# Fitting a minibinder to the surface of apx1049

This site on apx1049, a de novo designed apixaban-binding protein, poses a problem of mixed chemistry. A binder has to cover aromatic, leucine and proline side chains without leaving the neighbouring polar groups cut off from both water and hydrogen-bond partners. Every structure and effect described here comes from a computed assessment of the interface, not from measurement.

The target sequence: SGGSSARIAKAKKLIYKLEKLWNARDNDGILKLFKDDAVFNLNGVPYKGKEAIKKVLESAPKAKYKITKIDIKIVGNEIIVNVDVLATGPSGFTLKVKSTITFDEDMKITSYEVNLEGS

The starting minibinder, 83 residues long: MPPDFAFLGEPKDPEIRRTIRRILRAVAANLREEMRGVDEDDPLARAARRLIREVEAEGDRASVRHVFEAFFLANEFAEQRAR

The two are predicted to dock like this:
């Protein structure tokens, strides 16, 4: 439907906004996209709420982040986005990162799962 | 000053732990390359050698904190080399 198409387009725009924010090290900008009670999961370990999430973001190393694939699905009132990312350090060392980001009906992030997969 | 990585927990899932250990071995190899030609007494080199020993020791270590620490150290070496 037209509503589904509009929400998919907005989700895609937000994912590219996230890429820009990650590359700018703009953690406050990233945090503004989250709901207050959102959960960030890093390789199976949950961090609940913006205070804990901020600490994880602040600990993340400097890297160049590049989106290589986006898959967007509507599930009920939520939008679930699977994102493939390459994170490259200054030496050229690269990690593959798989993320799953869930947006609620207000297009706020309720769940952000990150799995470091390897090089 | 390095970030405080201590709050980063360890996963319980064996498959996730195996993936993290594989990543740690790869970053340790990268740190060895970054240390080539660096003074043995350099504080970054000492920190990197300590991390490499922890990563390469047999055991059940599988924490993202060590991945983040390894990346931080690699970044610091790259910045130092550019000076």
């Amino acid at each position: 439907s037209g509503g589904s198409s509009a929400r998919i387009a907005k989700a895609k725009k937000l994912i590219y906004k996230l890429e820009k924010l990650w590359n700018a090290r703009d953690n406050d900008g990233i945090l503004k996209l989250f709901k207050d009670d959102a959960v960030f999961n890093l390789n199976g370990v949950p961090y609940k709420g913006k205070e804990a999430i901020k600490k994880v973001l602040e600990s993340a190393p400097k890297a160049k982040y590049k989106i290589t694939k986006i898959d967007i699905k509507i599930v009920g009132n939520e939008i679930i986005v699977n994102v493939d990312v390459l994170a490259t350090g200054p030496s050229g060392f690269t990690l593959k990162v798989k993320s799953t980001i869930t947006f609620d009906e207000d297009m706020k992030i309720t769940s952000y799962e990150v799995n470091l997969e390897g090089s | 000053m390095p970030p405080d990585f201590a709050f980063l927990g360890e996963p319980k899932d064996p498959e996730i732990r195996r993936t993290i250990r594989r990543i740690l071995r790869a970053v340790a190899a990268n740190l060895r390359e970054e240390m080539r030609g660096v003074d043995e007494d350099d504080p970054l080199a000492r920190a990197a050698r300590r991390l490499i020993r922890e990563v390469e020791a047999e055991g059940d270590r599988a924490s993202v904190r060590h991945v983040f620490e390894a990346f931080f150290l690699a970044n610091e070496f790259a910045e130092q080399r550019a000076r």

The binder's N-terminal loop lays Phe7 against target Tyr47 and a nearby helix. Its helix 1 runs from target Asn43 to Phe93, and its helix 3 covers target Leu42, Pro61 and Pro90. Each round mutates the best binder so far, called the incumbent, and is compared with it.

## The N-terminal loop and the helical face

Problem 1. Should I expect Phe7Met/Glu34Leu/Phe71Glu/Glu79Asp to leave binding intact, or change it?

Solution. The prediction is a large change for the worse. In the starting design, Phe71 rests against target Pro61, Phe93 and Leu95, and Glu34 hydrogen-bonds to target Ser91. A carboxylate in that nonpolar patch is plausibly costly, but the variant cannot be placed reliably, and no single mutation can be blamed.

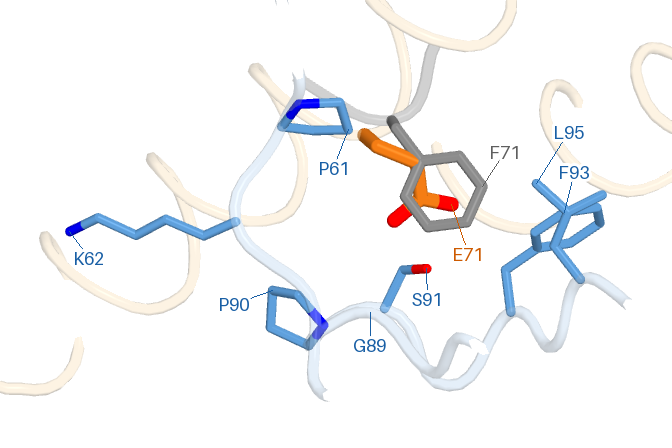
Phe71Glu near target Pro61, Phe93 and Leu95, with the old side chain gray, the new one orange and target residues blue. These views use one predicted model apiece and draw its polar contacts as dashes; the text counts only contacts that most of the models share.

Problem 2. What outcome would you predict for Phe7Tyr/Pro11Glu/Ala26Pro/Phe71Tyr on complex formation?

Solution. Complex formation is predicted to be strongly disfavoured, and no dependable bound structure emerges. Originally, Pro11 touches target Val45 and Ala26 touches target Phe93. A proline could distort helix 1, and the tyrosines bring hydroxyls to largely nonpolar contacts, but these explanations cannot be separated.

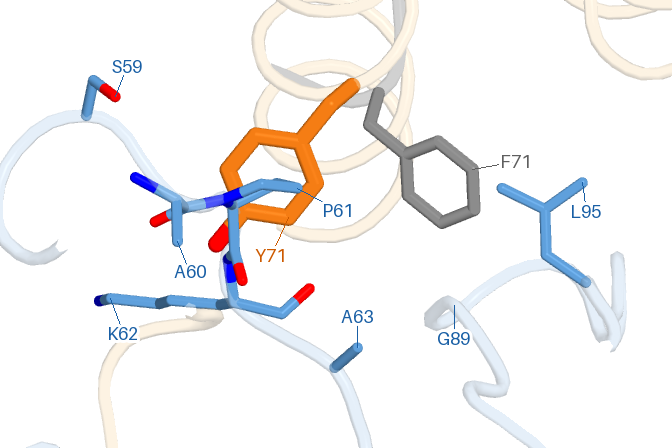
Phe71Tyr, overlaid on the earlier design's complex, near target Pro61, Lys62 and Leu95.

Problem 3. Does Val27Ala/Phe71Ile favour or disfavour binding?

Solution. It favours predicted binding and becomes the incumbent. Ala27 still meets target Phe93, and Ile71 keeps the ring's contacts with target Pro61, Phe93 and Leu95. Elsewhere, binder Glu34 settles against target Ser91, while binder Leu8 leaves target Tyr47. Smaller nonpolar groups may fit better around Phe93, though the credit belongs to the pair.

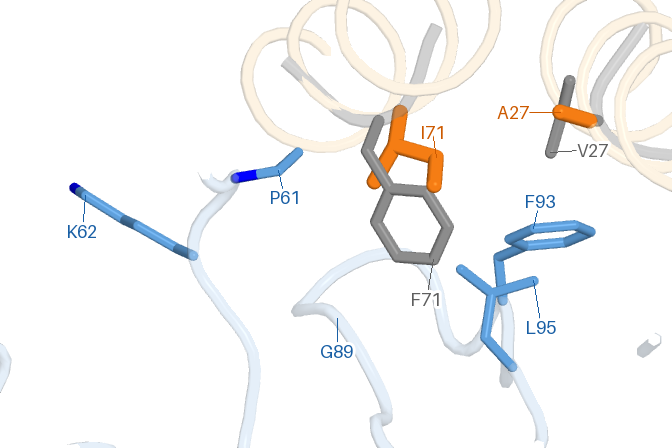
Phe71Ile and Val27Ala beside target Pro61, Phe93 and Leu95.

Problem 4. Should I expect Phe7Ala/Glu10Tyr/Ile20Thr/Ala74His to change binding?

Solution. Yes, predicted binding is far worse, and the variant's placement is uncertain. In the incumbent, Phe7 lies among target Tyr47, Ala52, Lys55 and Val56, and Ile20 meets target Asn43, whereas Glu10 and Ala74 only graze the target. Lost nonpolar bulk at positions 7 and 20 is a reasonable suspect.

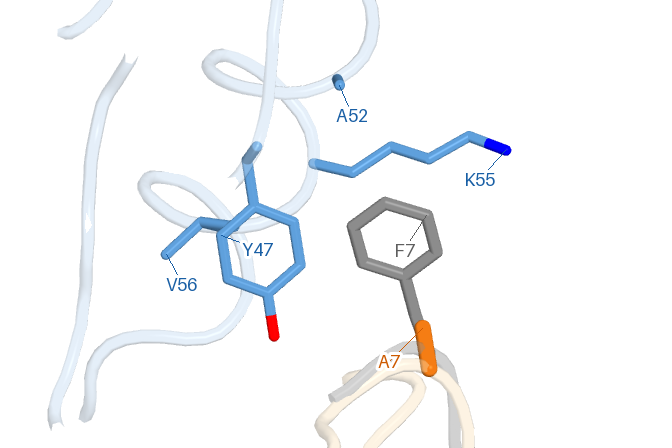
Phe7Ala with target Tyr47, Ala52, Lys55 and Val56.

## Helix 1 and the end of helix 3

Problem 5. How would you predict Ile16Lys affects complex formation?

Solution. It is predicted to leave complex formation about the same, so the incumbent stays. Lysine preserves the contact with target Asn43 and adds a hydrogen bond to target Asn115. Binder Ile20 gains target Leu116, but binder Pro11 loses target Val45. The new bond may earn little because it competes with water.

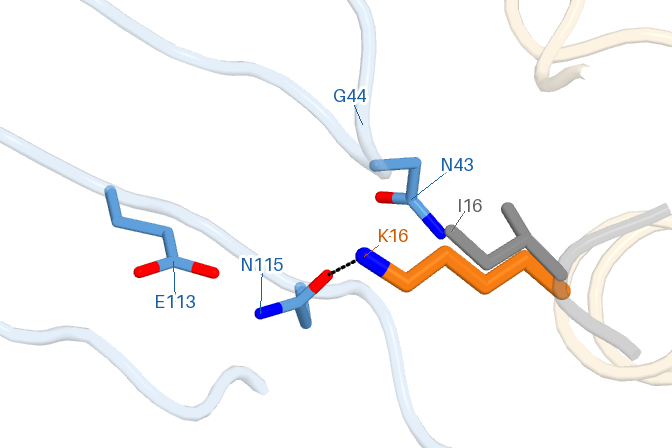
Ile16Lys beside target Asn43 and Asn115.

Problem 6. Does Ala26Val favour or disfavour binding?

Solution. It is predicted to do neither and is not kept. Valine touches target Phe93 as alanine does. Binder Ile20 loses target Asn43, and binder Asn30 and Glu34 lose contacts with target Ser91, all without an evident net cost.

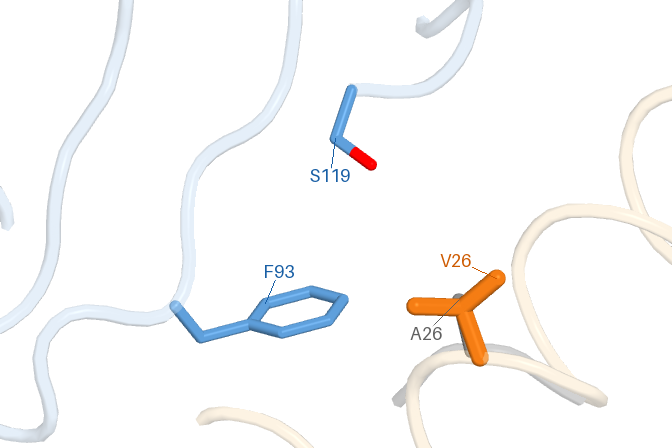
Ala26Val with target Phe93 and Ser119.

Problem 7. Should I expect Glu79Asn to leave binding intact?

Solution. Yes, modelled binding is intact, and the incumbent stands. Glu79 forms a salt bridge with target Lys62, while asparagine leans on target Pro90 instead. The charge pair seems dispensable, as exposed salt bridges often are.

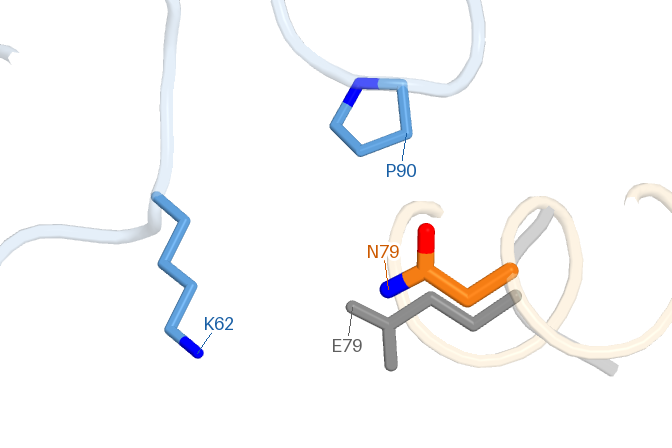
Glu79Asn with target Lys62 and Pro90.

Problem 8. What would you predict Asn75Trp does to complex formation?

Solution. Complex formation is predicted to be essentially unaffected, so Asn75 stays. Tryptophan retains the hydrogen bond to the backbone of target Lys62 and spreads from target Pro90 onto Lys62 and Gly89. However, binder Ala78 loses Pro90, and binder Glu34 replaces Asn30 in hydrogen-bonding to target Ser91. Gains and losses may cancel.

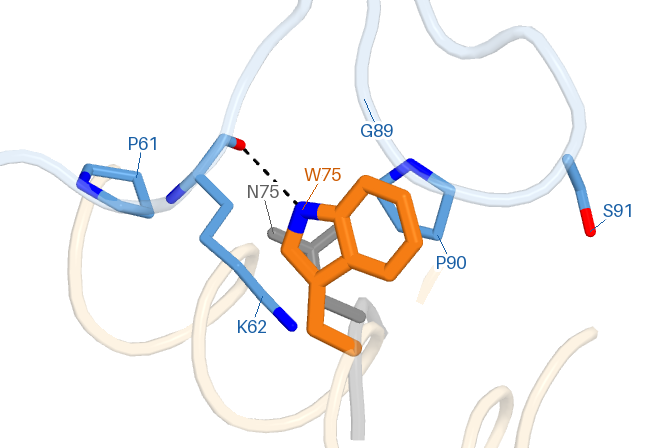
Asn75Trp beside target Lys62, Gly89 and Pro90.

## Around target Asn43 and Tyr47

Problem 9. Does Ile16Leu/Val64Asn favour or disfavour binding?

Solution. It strongly disfavours predicted binding. Val64 sits against target Leu42 and Asn43, and its replacement hydrogen-bonds to Asn43 and the Leu42 backbone. Yet Leu16 only brushes Asn43, where isoleucine makes firm contact, and helix 1 loses contacts with target Phe93 and Ser91. The new bonds may not repay the cost of dehydrating an amide and loosening the helix.

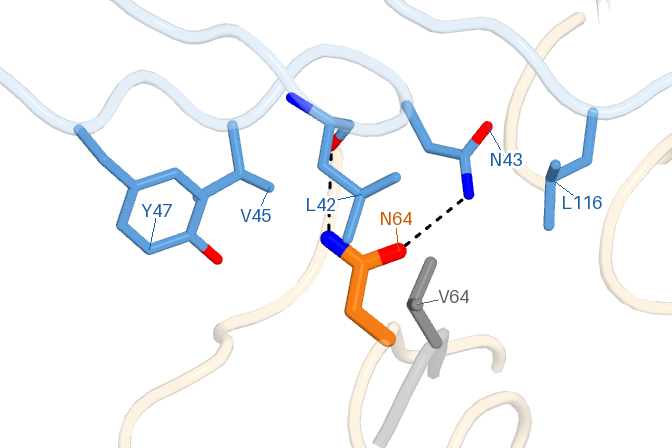
Val64Asn with target Leu42, Asn43 and Val45.

Problem 10. Should I expect Leu8Ala/Ile16Thr to leave binding intact, or change it?

Solution. Expect a large change for the worse. The incumbent's Leu8 reaches target Val56, whereas alanine merely skims target Tyr47. Binder Phe7 also loses target Lys55, and binder Gly9 loses its backbone hydrogen bond to Tyr47. Since Thr16 still meets target Asn43, a loosened loop is the likelier cause, though neither mutation is tested alone.

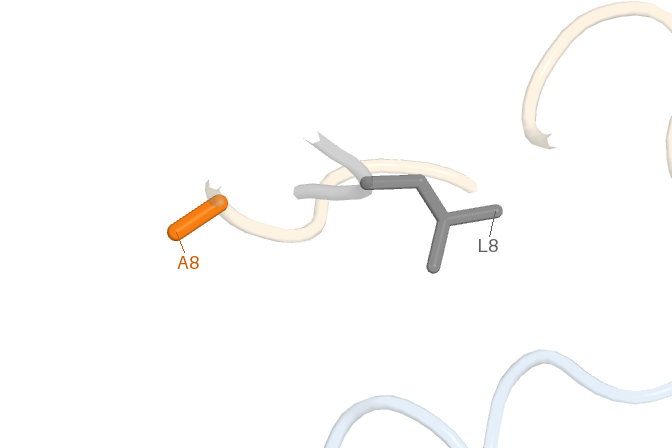
Leu8Ala, with the old binder overlaid on the new complex and no target residue near enough to draw.

Problem 11. What outcome would you predict for Pro3Arg/Ile16His/Ile20Leu/Ala26Ser?

Solution. Complex formation is predicted to be heavily disfavoured. In the incumbent, Pro3 touches target Ser59, both isoleucines meet target Asn43, and Ala26 meets target Phe93. All these contacts face changes of shape or polarity, but without a trustworthy model of the variant complex the cause stays open.

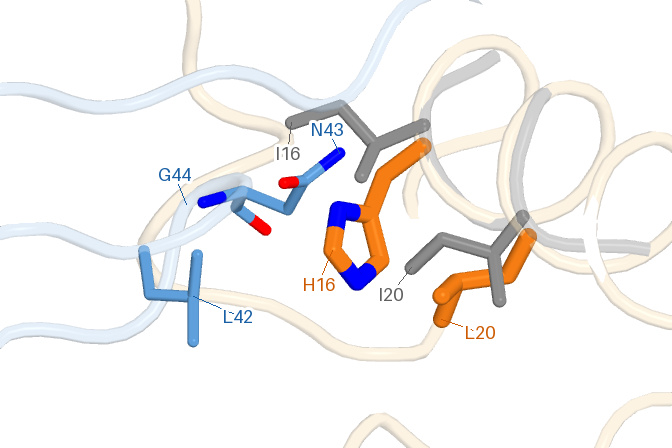
Ile16His and Ile20Leu, overlaid on the earlier design's complex, with target Leu42, Asn43 and Gly44.

## The rim near target Ser91, Glu117 and Lys62

Problem 12. Does Glu34Gln favour or disfavour binding?

Solution. It favours predicted binding and is carried into the new incumbent. Both side chains lie against target Ser91, so the contacts do not explain the gain. A neutral amide may be easier than a carboxylate to shelter from water beside this loop.

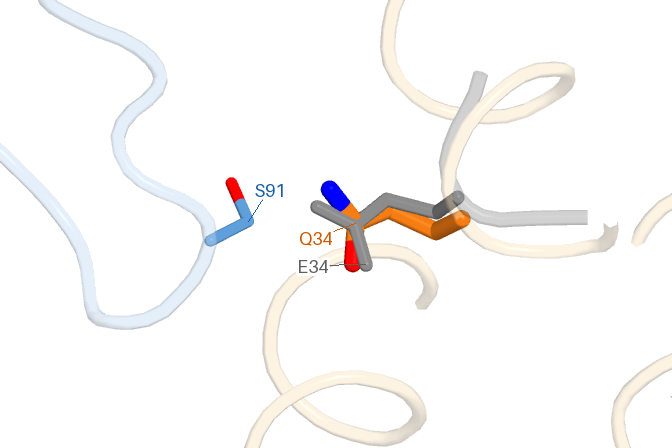
Glu34Gln beside target Ser91.

Problem 13. Should I expect Phe5Gln/Leu8Lys/Arg22Leu/Ile23Met to change binding?

Solution. Yes, computed binding is much worse, with no convincing bound arrangement. In the incumbent, Leu8 contacts target Val56 and Ser59, Arg22 hydrogen-bonds to the backbone of target Glu117, and Ile23 lies along target Leu116 to Gly118. Phe5 hardly reaches the target. A more polar loop, a poorer fit along that strand, or both could be responsible.

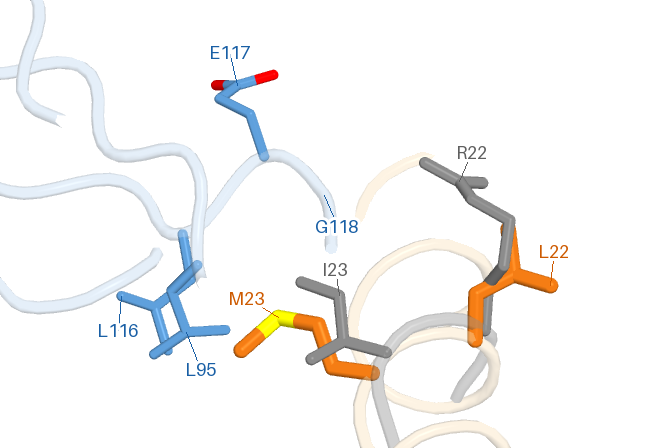
Ile23Met and Arg22Leu, overlaid on the earlier design's complex, with target Leu95, Leu116, Glu117 and Gly118.

Problem 14. How would you predict Glu79Asp affects complex formation?

Solution. It is predicted to make little difference, and Glu79 stays. The shorter acid keeps both the salt bridge to target Lys62 and the contact with target Pro90, which suggests some latitude in length here.

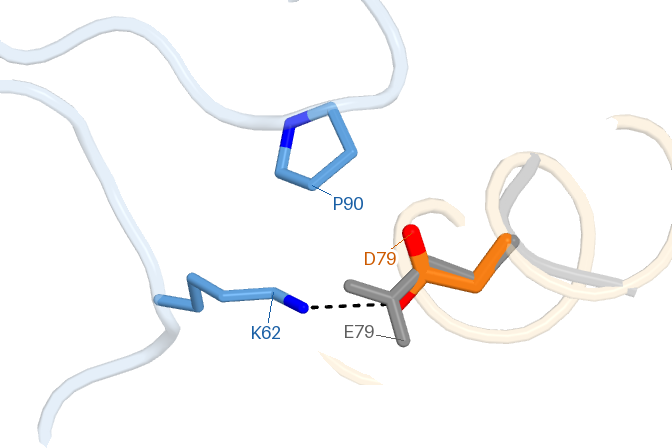
Glu79Asp with target Lys62 and Pro90.

Problem 15. Does Arg83Gln favour or disfavour binding?

Solution. It does neither in the prediction and is not adopted. Neither version of the binder's terminal residue makes lasting contact with the target, which probably explains the indifference.

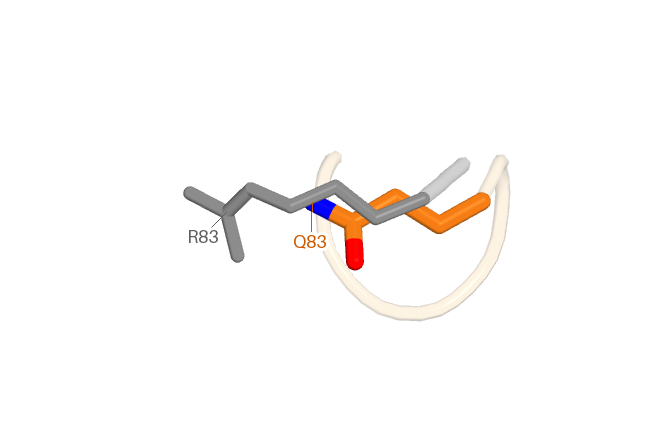
Arg83Gln, with no target residue near enough to draw.

## The inner and outer faces of the helices

Problem 16. Should I expect Ile16Lys/Leu24Lys/Glu69Arg/Phe77Leu to leave binding intact, or change it?

Solution. Expect a change for the better; all four mutations enter the incumbent. Lys16 again keeps target Asn43 and bonds to target Asn115, while the other three positions have no stable target contact before or after. Binder Pro11 shifts from target Val45 to Asn43, Ile20 gains target Leu116, and Ile23 and Val64 lose target Glu117 and Leu42 respectively. Because Ile16Lys alone is neutral in round 5, the others may help through charge or helix packing, but none is isolated.

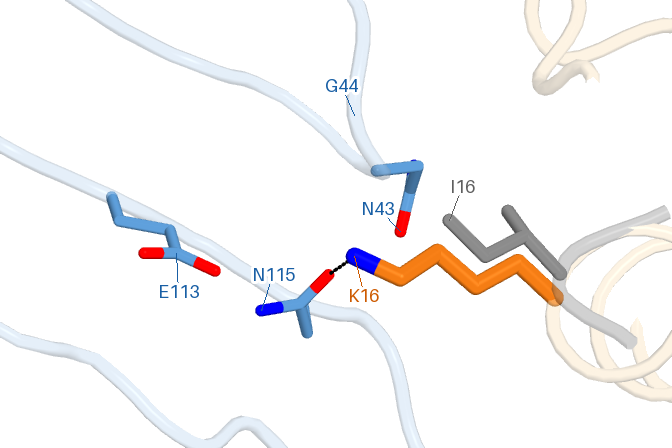
Ile16Lys with target Asn43, Gly44, Glu113 and Asn115.

Problem 17. What would you predict Phe7Leu/Ile23Asn/Phe68Ser/Asn75Glu does to complex formation?

Solution. It is predicted to be strongly disfavoured, and the variant cannot be positioned with confidence. The incumbent's Phe68 spans target Leu42, Ser59, Ala60 and Pro61, Phe7 covers the patch around target Tyr47, Ile23 meets target Leu116, and Asn75 hydrogen-bonds to the target's backbone. Altering all of them probably strips away too much nonpolar surface.

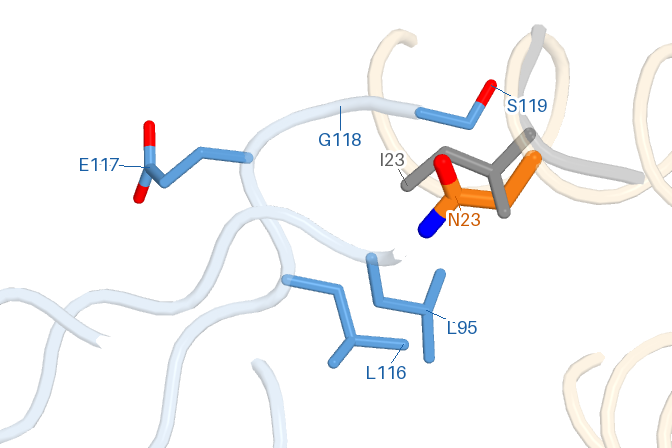
Ile23Asn, overlaid on the earlier design's complex, near target Leu95, Leu116 and Gly118.

Problem 18. Does Glu10Arg/Phe68His favour or disfavour binding?

Solution. It disfavours predicted binding, so the incumbent remains. Either residue at position 10 scarcely reaches target Val45. His68 keeps target Ser59 and Pro61 but loses Leu42 and Ala60, and binder Asn75 loses its bond to the backbone of target Ser91. The smaller, more polar ring is the likelier cause, although the charge reversal could contribute.

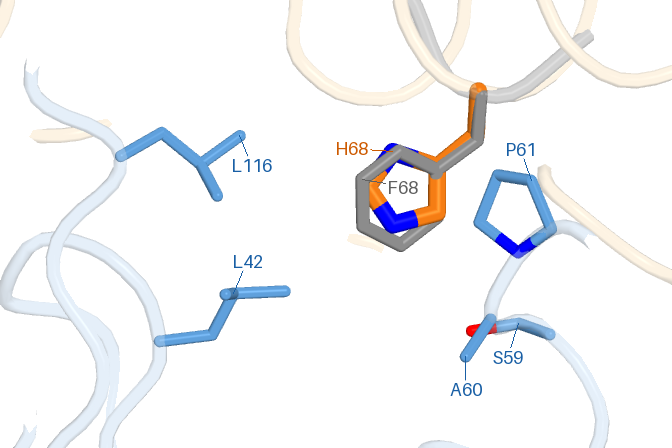
Phe68His with target Leu42, Ser59, Ala60 and Pro61.

## The whole interface

The best design is that of round 16, predicted to bind far better than the start. It carries Ile16Lys/Leu24Lys/Val27Ala/Glu34Gln/Glu69Arg/Phe71Ile/Phe77Leu, and its interface is modelled with confidence.

Its sequence: MPPDFAFLGEPKDPEKRRTIRRIKRAAAANLREQMRGVDEDDPLARAARRLIREVEAEGDRASVRHVFRAIFLANELAEQRAR

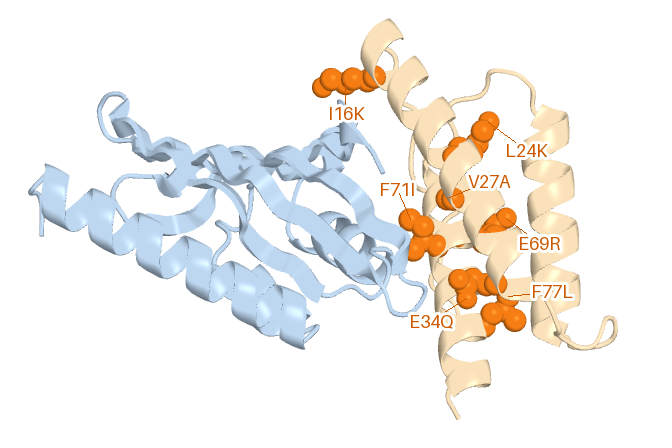
The final complex, with the target pale blue, the binder pale orange and side chains that differ from the start as orange spheres.

What does this target want from a binder? The predictions favour phenylalanine at binder position 7, against target Tyr47 and Val56, and at 68, across target Leu42 and Pro61. They also favour keeping binder Leu8, Ile20 and Ile23, although the evidence for all of these comes from combined mutations. Around target Phe93, they prefer the smaller nonpolar pairing of binder Ala27 and Ile71.

At the polar rim, the predictions favour neutral glutamine over glutamate at binder position 34, beside target Ser91. Lysine is accepted at 16, reaching target Asn115, and either asparagine or tryptophan at 75 can bond to the backbone of target Lys62. Binder positions 79 and 83 tolerate the polar replacements tried.

The predictions argue against combinations that shrink the loop's nonpolar side chains, put proline within helix 1, or bring polar groups to binder positions 23, 64, 68 or 71. They give no reason to trade a snug nonpolar contact for an extra hydrogen bond.